The target was a flavodoxin-like domain-containing protein from Eubacteriales.

Target sequence: MRVLIAYASKTGNTEECANKIKGFMKTETVDLINLKKQSRVDLNQYDKVVIGTPLYMGQPARQFKSFLDKNASELMSKEMYLYVCGLARGQEGIDLLQKQVSPKLFDHASFVGQLGGDVHLQKLNPIYKWMMKKILAESKPNLGLMLEEIEKFASEIES

Starting minibinder sequence: QEYEEEFLEALAAFVEDLEEGEDEYREYADRLHELIEAYRESGNPNDFPKVAYSALEIVAALQD

A model of the two together, with the target as the first chain:
């Protein structure tokens, strides 16, 4: 079976998830395509299509929405999987994504996963680093990619 | 007193930096600014976590 993982990320959580999903997959041939670099994809060669997006401030990437809109009809004929990365973990992130995907396509997905997300403070200037450290100390959010959820997501694709 | 005046000044500076960037960053700035203003107008300490969380999300978005 050939699997496409199409993701809309520059260099962040969503791309790392795509690489980790592929790394957990053992039996299928997997191609990765970055939708921020390549908007046209020939889906005919793939049996399964995984589409991943960041979701922050309630919004997925524009390239994710465009890919779904352009390929909606063909995606309905394939095994489709969705993942979202961001700080809204678990069902909260999935519910936010559902508001941004047509009900028909969302219900067609064989599995939808929220795979976590992180924030990296070391690249920030000192003022913003201080501000983020105070936010993190007070709110104490759960940060990081969820490796168990990523492994589960990969197994759902190969099941 | 939940946060020091310096923290709110840092948030305002962050909004200004976003406003000077690409169009995507300006949309983030508008939304964060609205949340900051809503917090200032309500005076409700329960509204501040929304501001803080949104700032954190914007940083994560810029990195993803």
């Amino acid at each position: 079976m050939r699997v496409l993982i199409a993701y809309a990320s520059k260099t962040g959580n969503t791309e790392e998830c795509a690489n980790k999903i592929k790394g957990f997959m053992k039996t299928e041939t997997v191609d990765l395509i970055n939708l921020k670099k390549q908007s046209r994809v020939d889906l005919n060669q793939y049996d399964k299509v995984v589409i991943g997006t960041p979701l922050y401030m309630g919004q997925p990437a524009r390239q994710f929405k465009s890919f779904l809109d352009k390929n909606a009809s063909e995606l309905m004929s394939k095994e489709m999987y969705l993942y979202v990365c961001g700080l809204a973990r678990g069902q909260e992130g999935i519910d936010l994504l559902q508001k941004q995907v047509s009900p028909k396509l969302f219900d067609h997905a064989s599995f939808v996963g929220q795979l976590g997300g992180d924030v990296h403070l070391q690249k920030l200037n000192p003022i913003y680093k201080w501000m983020m450290k105070k936010i993190l100390a007070e709110s104490k959010p759960n940060l990081g990619l969820m490796l168990e959820e990523i492994e589960k997501f990969a197994s759902e694709i190969e099941s | 007193q939940e946060y020091e005046e310096e923290f709110l000044e840092a948030l305002a500076a962050f909004v200004e930096d976003l406003e000077e960037g690409e169009d995507e960053y300006r949309e983030y700035a508008d939304r964060l600014h609205e949340l900051i203003e809503a917090y200032r107008e309500s005076g409700n300490p329960n509204d501040f976590p929304k501001v803080a969380y949104s700032a954190l999300e914007i940083v994560a978005a810029l990195q993803d």

Every structure and outcome here was computed, and nothing said about binding was measured.

## Round 1

Glu4Phe and Ala52Tyr together were predicted to impair binding, so the starting design remained the incumbent. Position 4, in the binder's first helix, made no lasting contact as either residue. In the third helix, Tyr52 kept alanine's contact with target Ile135 and also reached Glu138. The contacts did not explain the loss, and neither substitution could be blamed individually.

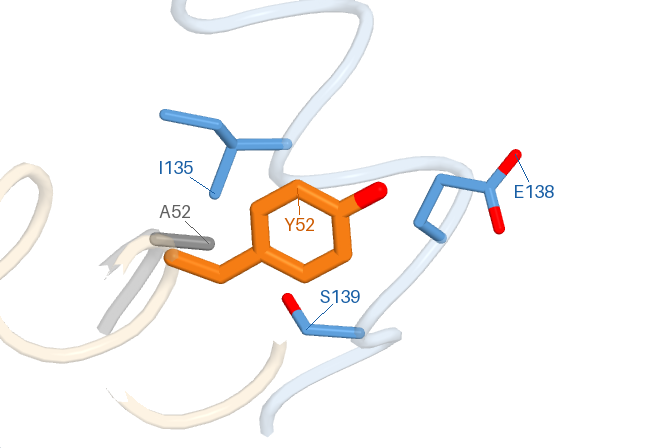
Ala52Tyr beside target Ile135, Glu138 and Ser139, with the old side chain gray, the new one orange and target residues blue. Only one of the repeated predictions is pictured each time, with dashes for its possible hydrogen bonds; only those that persist from model to model count as bonds in the text.

## Round 2

Glu6Phe left the modelled interface about as good as before and was not kept. In the first helix, glutamate had only grazed target Trp130, whereas phenylalanine rested against it. Binder Ala10 meanwhile lost touch with target Met131, which may have offset the aromatic pairing.

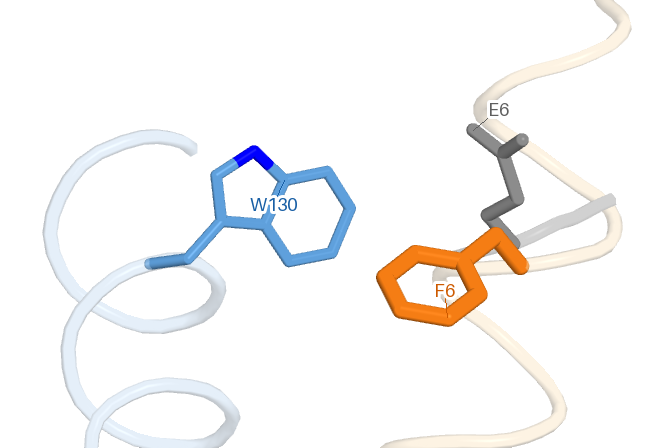
Glu6Phe next to target Trp130.

## Round 3

A variant combining Glu22Pro, Leu56Met, Gln63Leu and Asp64Asn underperformed badly in silico and was discarded. It could not be placed reliably on the target, so only the old contacts offered clues.

Binder Glu22 had merely brushed target Lys10, but Leu56 had nestled against Leu87, Val119 and Leu136, and Gln63 had hydrogen-bonded to the His120 backbone. The binder's terminal Asp64 had hydrogen-bonded to target Ser9, Lys10, Asn13, Thr14 and Tyr56. Such loops in flavodoxin folds typically hold a phosphate, so removing a negative charge there was a plausible, though unisolated, cause.

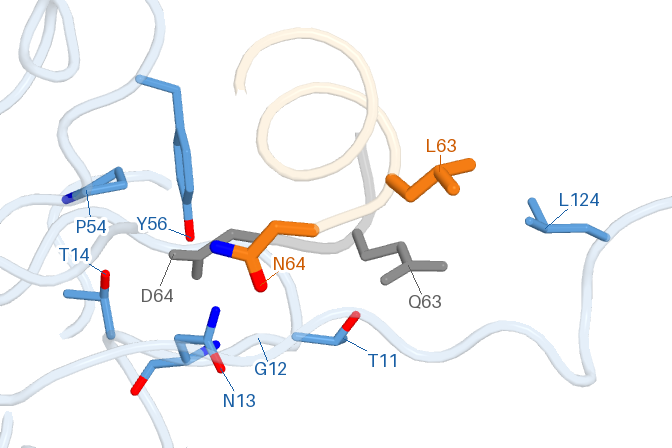
Asp64Asn and Gln63Leu laid onto the earlier design's pose, near target Thr11 to Thr14, Pro54, Tyr56 and Leu124.

## Round 4

With Tyr28Ile, the modelled interface deteriorated sharply, and the incumbent stood. The tyrosine, in the second helix, had lain against target Met57; isoleucine touched target Tyr56 instead. Binder Ser54 also lost contact with Met57, and binder Glu57 lost its hydrogen bond to that residue's backbone. The ring probably helped seat Met57 between the binder's helices in a way that a shorter, branched side chain could not.

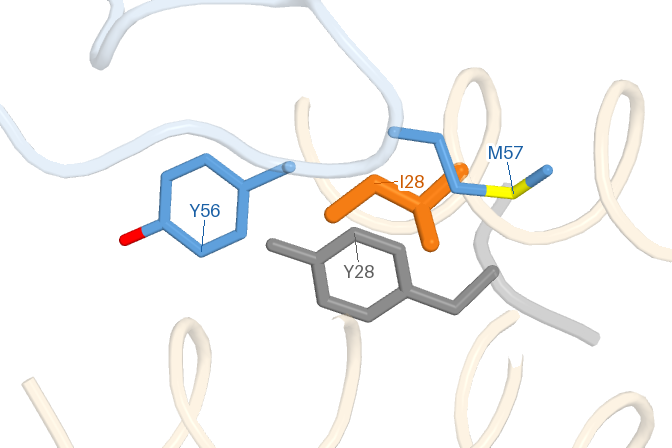
Tyr28Ile beside target Tyr56 and Met57.

## Round 5

Ala13Thr made little difference in silico and was set aside. This first-helix alanine had hydrogen-bonded through its backbone to target Tyr128, which threonine only skimmed. Binder Tyr3 and Leu56 gained contacts with target Trp130 and Met132, respectively, perhaps compensating.

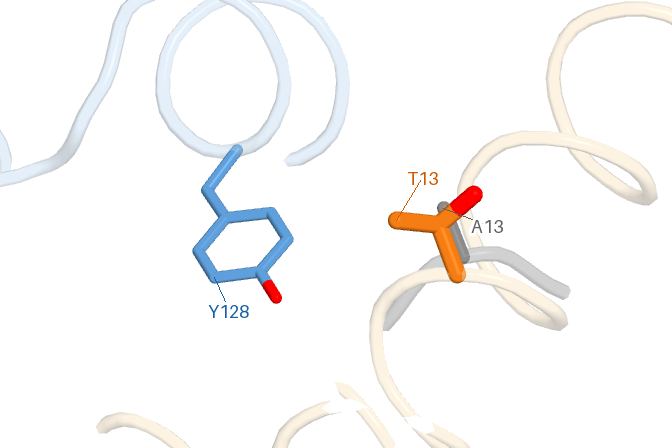
Ala13Thr near target Tyr128.

## Round 6

Glu22Gln was predicted to leave binding essentially unchanged, and the incumbent stayed. The glutamate, in a binder loop, had lain just within reach of target Lys10, while glutamine found no regular partner. Any attraction between those opposite charges apparently counted for little.

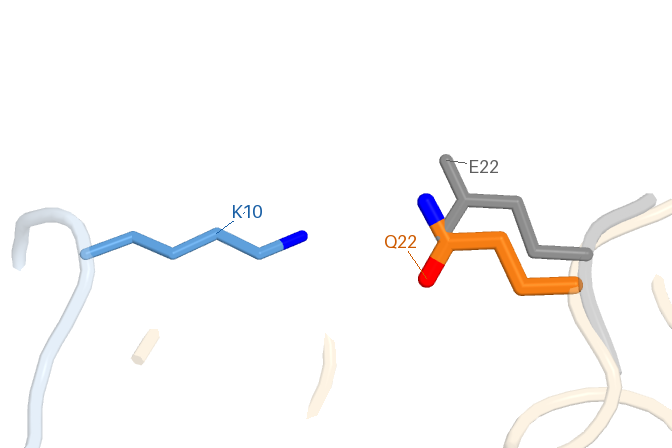
Glu22Gln near target Lys10.

## Round 7

Phe48Tyr outperformed the starting design in silico and became the incumbent. Phenylalanine, in the third helix, had made no consistent target contact. Tyrosine leaned against target Glu138 and hydrogen-bonded to it. The added hydroxyl probably let the same ring engage the charged side of this target helix.

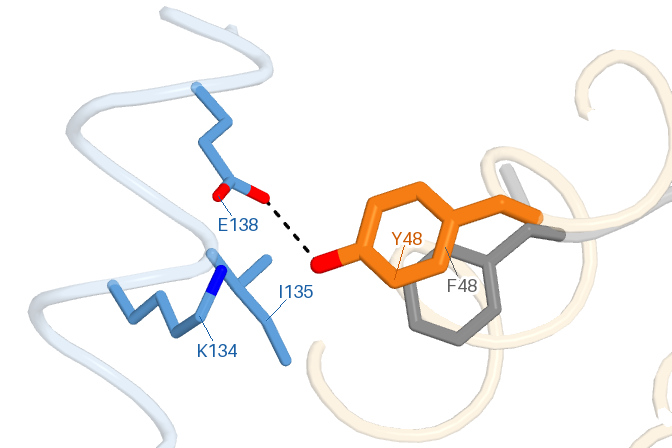
Phe48Tyr with target Lys134, Ile135 and Glu138.

## Round 8

Phe14Met was predicted to improve binding and was carried forward. In the first helix, phenylalanine had touched target Tyr128 and Met131, while methionine held steadily only to Tyr128. Binder Tyr48 gained a hydrogen bond to target Lys134, although binder Ala13 and Asp17 gave up some contact with Tyr128. A flexible side chain may have let the helices settle more comfortably, but the contacts alone did not account for the gain.

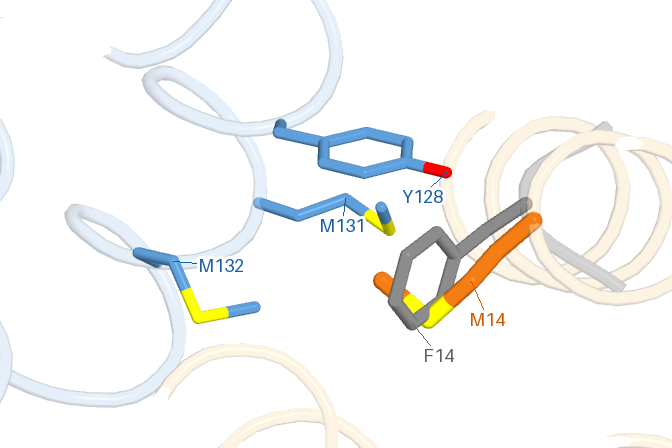
Phe14Met beside target Tyr128, Met131 and Met132.

## Round 9

Val59Phe underperformed the incumbent in silico and was dropped. Valine, in the third helix, had fitted among target Val119, Leu124 and Met132. Phenylalanine kept the latter two and reached Tyr128 and Met131 in place of Val119. Binder Tyr48 lost its bond to target Lys134, and binder Leu56 shifted partners. The ring was suitably hydrophobic but probably large enough to displace its neighbours.

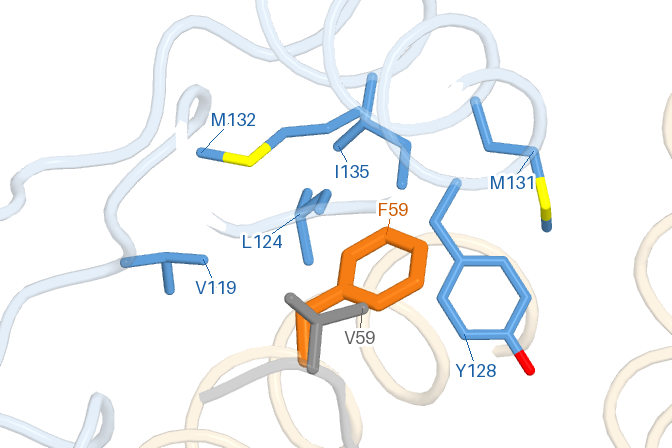
Val59Phe among target Val119, Leu124, Tyr128, Met131, Met132 and Ile135.

## Round 10

After Arg31Met, the modelled interface held roughly level, and arginine was retained. Both side chains lay against target Met57 from the second helix. This suggested that arginine's hydrocarbon stem mattered more there than its charge.

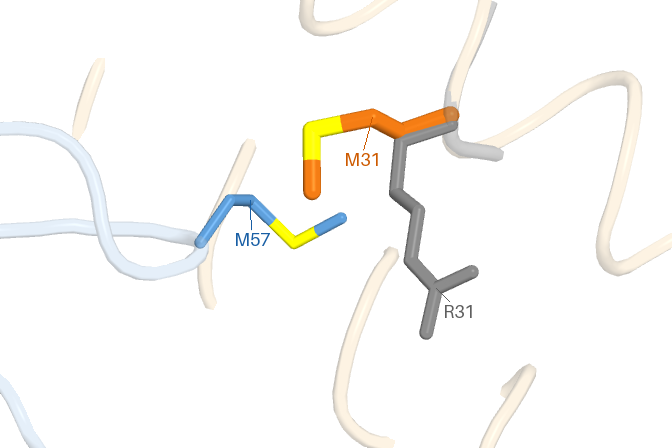
Arg31Met against target Met57.

## Round 11

Gln63Asp was predicted to impair binding severely and was rejected. Near the end of the third helix, glutamine had rested against target His120 and hydrogen-bonded to its backbone. Aspartate still bonded to His120, but the backbone bond was gone. Its side chain is shorter and, unlike glutamine's amide, cannot normally donate a hydrogen bond, which may explain the cost.

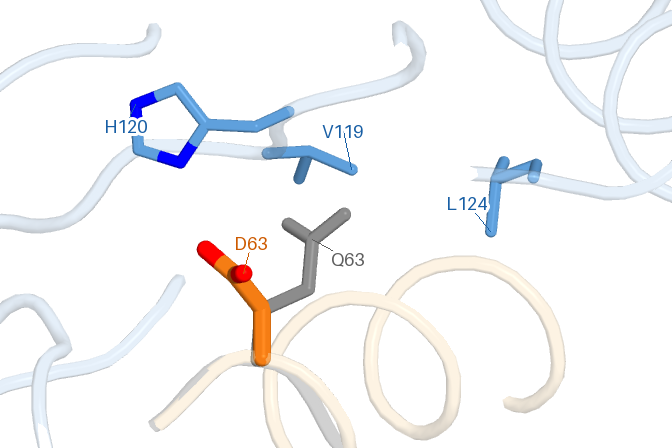
Gln63Asp beside target Val119, His120 and Leu124.

## Round 12

When Leu11Asn and Ser54Ala were introduced together, the modelled interface improved, giving a new incumbent. Asn11, in the first helix, kept leucine's contact with target Met131, and Ala54, in the third, kept serine's with Met57. Elsewhere, binder Ala10 gained target Trp130, while binder Glu24 lost a salt bridge to target Lys36. Alanine favors helices and suits a methionine neighbour, but the contacts gave no clear explanation, and neither substitution was tested alone.

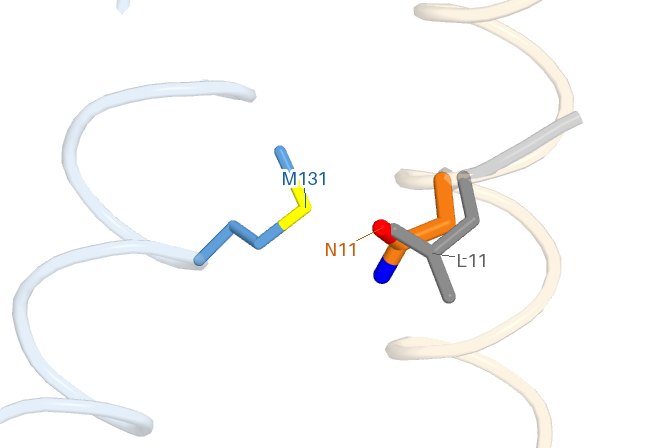
Leu11Asn next to target Met131.

## Round 13

Arg31Met, tried on the new incumbent, performed about equally in silico and was not adopted. Methionine again preserved the contact with target Met57, and the salt bridge between binder Glu24 and target Lys36 returned without evident benefit. Either long side chain seemed adequate at position 31.

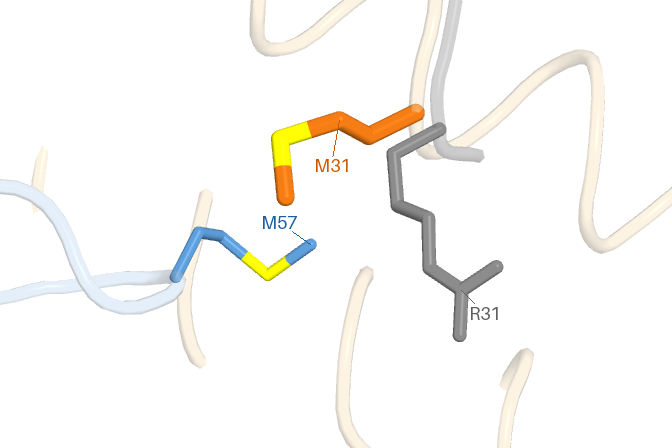
Arg31Met alongside target Met57.

## Round 14

Ala60Met was predicted neither to improve nor to impair binding appreciably, so the incumbent stood. Alanine, in the third helix, had touched target Tyr56 and Leu87. Methionine extended further, to Gly117, Asp118, Val119 and Leu143. However, binder Asp64 lost its hydrogen bond and contact with target Tyr56, so filling this space may have cost as much as it gained.

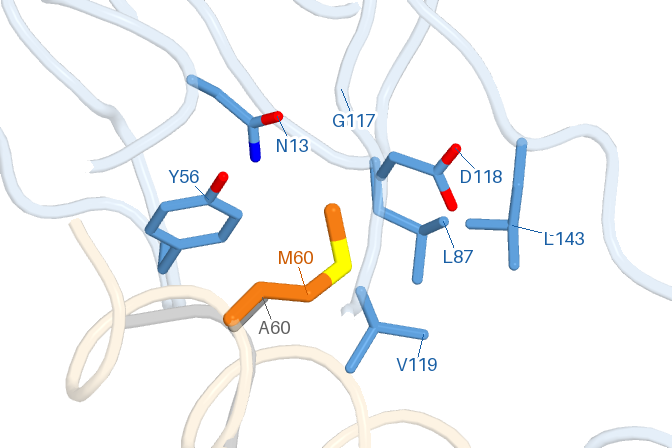
Ala60Met among target Asn13, Tyr56, Leu87, Gly117, Asp118, Val119 and Leu143.

## Round 15

Gln63Asp was then tested on the current incumbent, and the modelled interface deteriorated steeply; glutamine stayed. Aspartate both touched target His120 and bonded to it this time, yet again missed its backbone. Binder Phe7 also lost target Trp130 and Lys134. The missing backbone bond was common to both attempts, and an added negative charge near target Asp118 may have contributed.

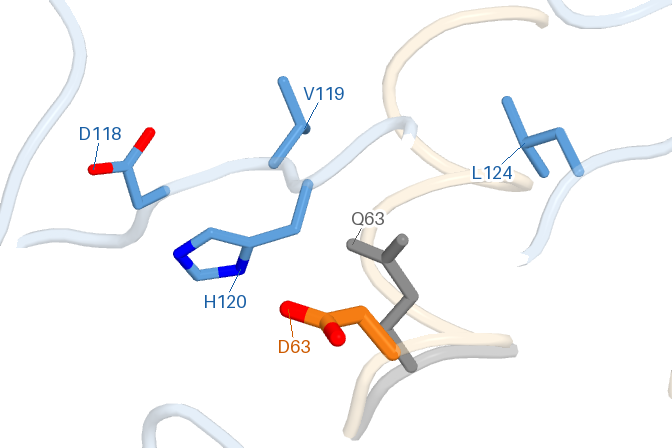
Gln63Asp with target Asp118, Val119, His120 and Leu124.

## Round 16

Together, Glu6Pro, Phe7Leu, Tyr28Phe and Ala61Val fell far short of the incumbent in silico and were abandoned. No trustworthy binding arrangement emerged. Previously, binder Glu6 had touched target Trp130, and Phe7 had spanned Trp130, Met131, Lys134 and Ile135. Binder Tyr28 and Ala61 had met target Met57 and Tyr56, respectively. Proline could have disrupted the first helix and leucine could have underfilled its patch, but the effects were inseparable.

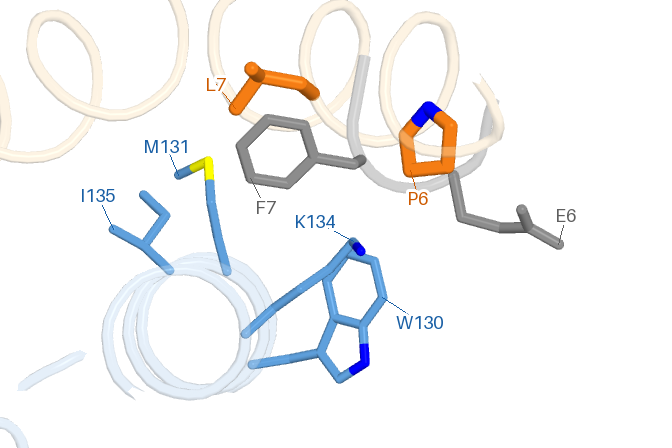
Phe7Leu and Glu6Pro laid onto the earlier design's pose, by target Trp130, Met131, Lys134 and Ile135.

## Round 17

Phe7Arg was predicted to impair binding greatly and was not kept. Arginine still touched target Trp130 and formed a salt bridge with Glu138, but gave up phenylalanine's contacts with Met131, Lys134 and Ile135. Binder Asn11 lost Met131 too. An exposed charge pair apparently could not replace a ring covering this largely hydrophobic patch.

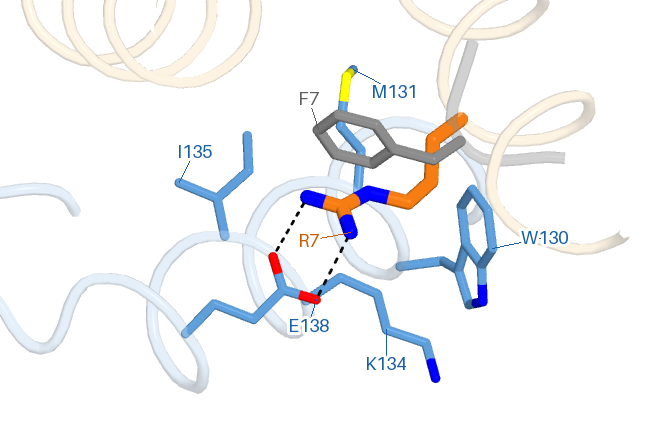
Phe7Arg with target Trp130, Met131, Lys134, Ile135 and Glu138.

## Round 18

Pro49Glu, Ala52Lys, Tyr53Met and Ala60Met, all in the third helix, jointly outperformed the incumbent in silico and were kept. Proline had lacked a stable partner, whereas Glu49 hydrogen-bonded to target Ser139. Lys52 retained alanine's contact with Ile135, adding a salt bridge to Glu138 and a hydrogen bond to Ser139. Met53, like the tyrosine before it, made only glancing contacts, and Met60 again reached toward target Gly117 to Val119 and Leu143.

Since Ala60Met alone had been neutral, the gain probably required the other substitutions. Lysine plausibly suited this site by offering a hydrocarbon stem to Ile135 and a positive tip to Glu138, though its share was not isolated.

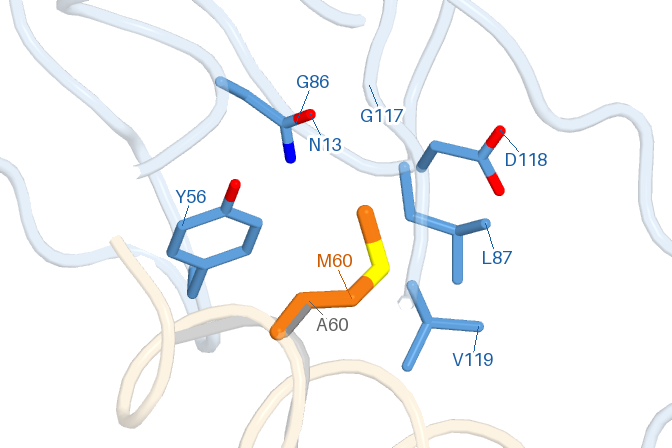
Ala60Met with target Asn13, Tyr56, Gly86, Leu87, Gly117, Asp118 and Val119.

## What the predictions favor

The round 18 design was the best overall, far outperforming the start in silico with a confidently modelled interface. It carried Leu11Asn, Phe14Met, Phe48Tyr, Pro49Glu, Ala52Lys, Tyr53Met, Ser54Ala and Ala60Met.

Final sequence: QEYEEEFLEANAAMVEDLEEGEDEYREYADRLHELIEAYRESGNPNDYEKVKMAALEIVMALQD

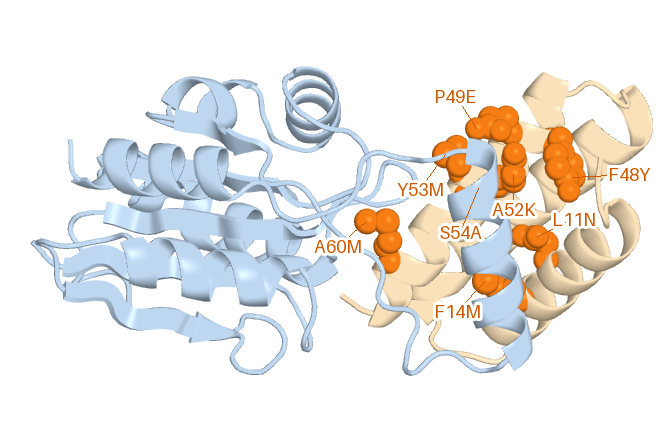
The whole final complex, with the target pale blue, the binder pale orange and side chains that differ from the start as orange spheres.

The predictions favor aromatic rings at binder position 7, over target Trp130, Met131 and Ile135, and at position 28, against Met57. They favor glutamine at 63 for the target's His120 backbone, compact valine at 59, flexible methionine at 14, and tyrosine at 48 for Lys134 or Glu138. Binder Leu56, Glu57 and Asp64 made extensive modelled contacts and look worth preserving, although none was varied alone. Glu49 and Lys52 appear to suit the polar edge at target Glu138 and Ser139, with support only as part of a combination.

The substitutions to avoid, on these predictions, are arginine at 7, isoleucine at 28, aspartate at 63 and a bulky ring at 59. Positions 6, 13, 22, 31 and 60 tolerated the single substitutions tried, and extra contact brought no reliable computed gain when existing interactions were lost in exchange.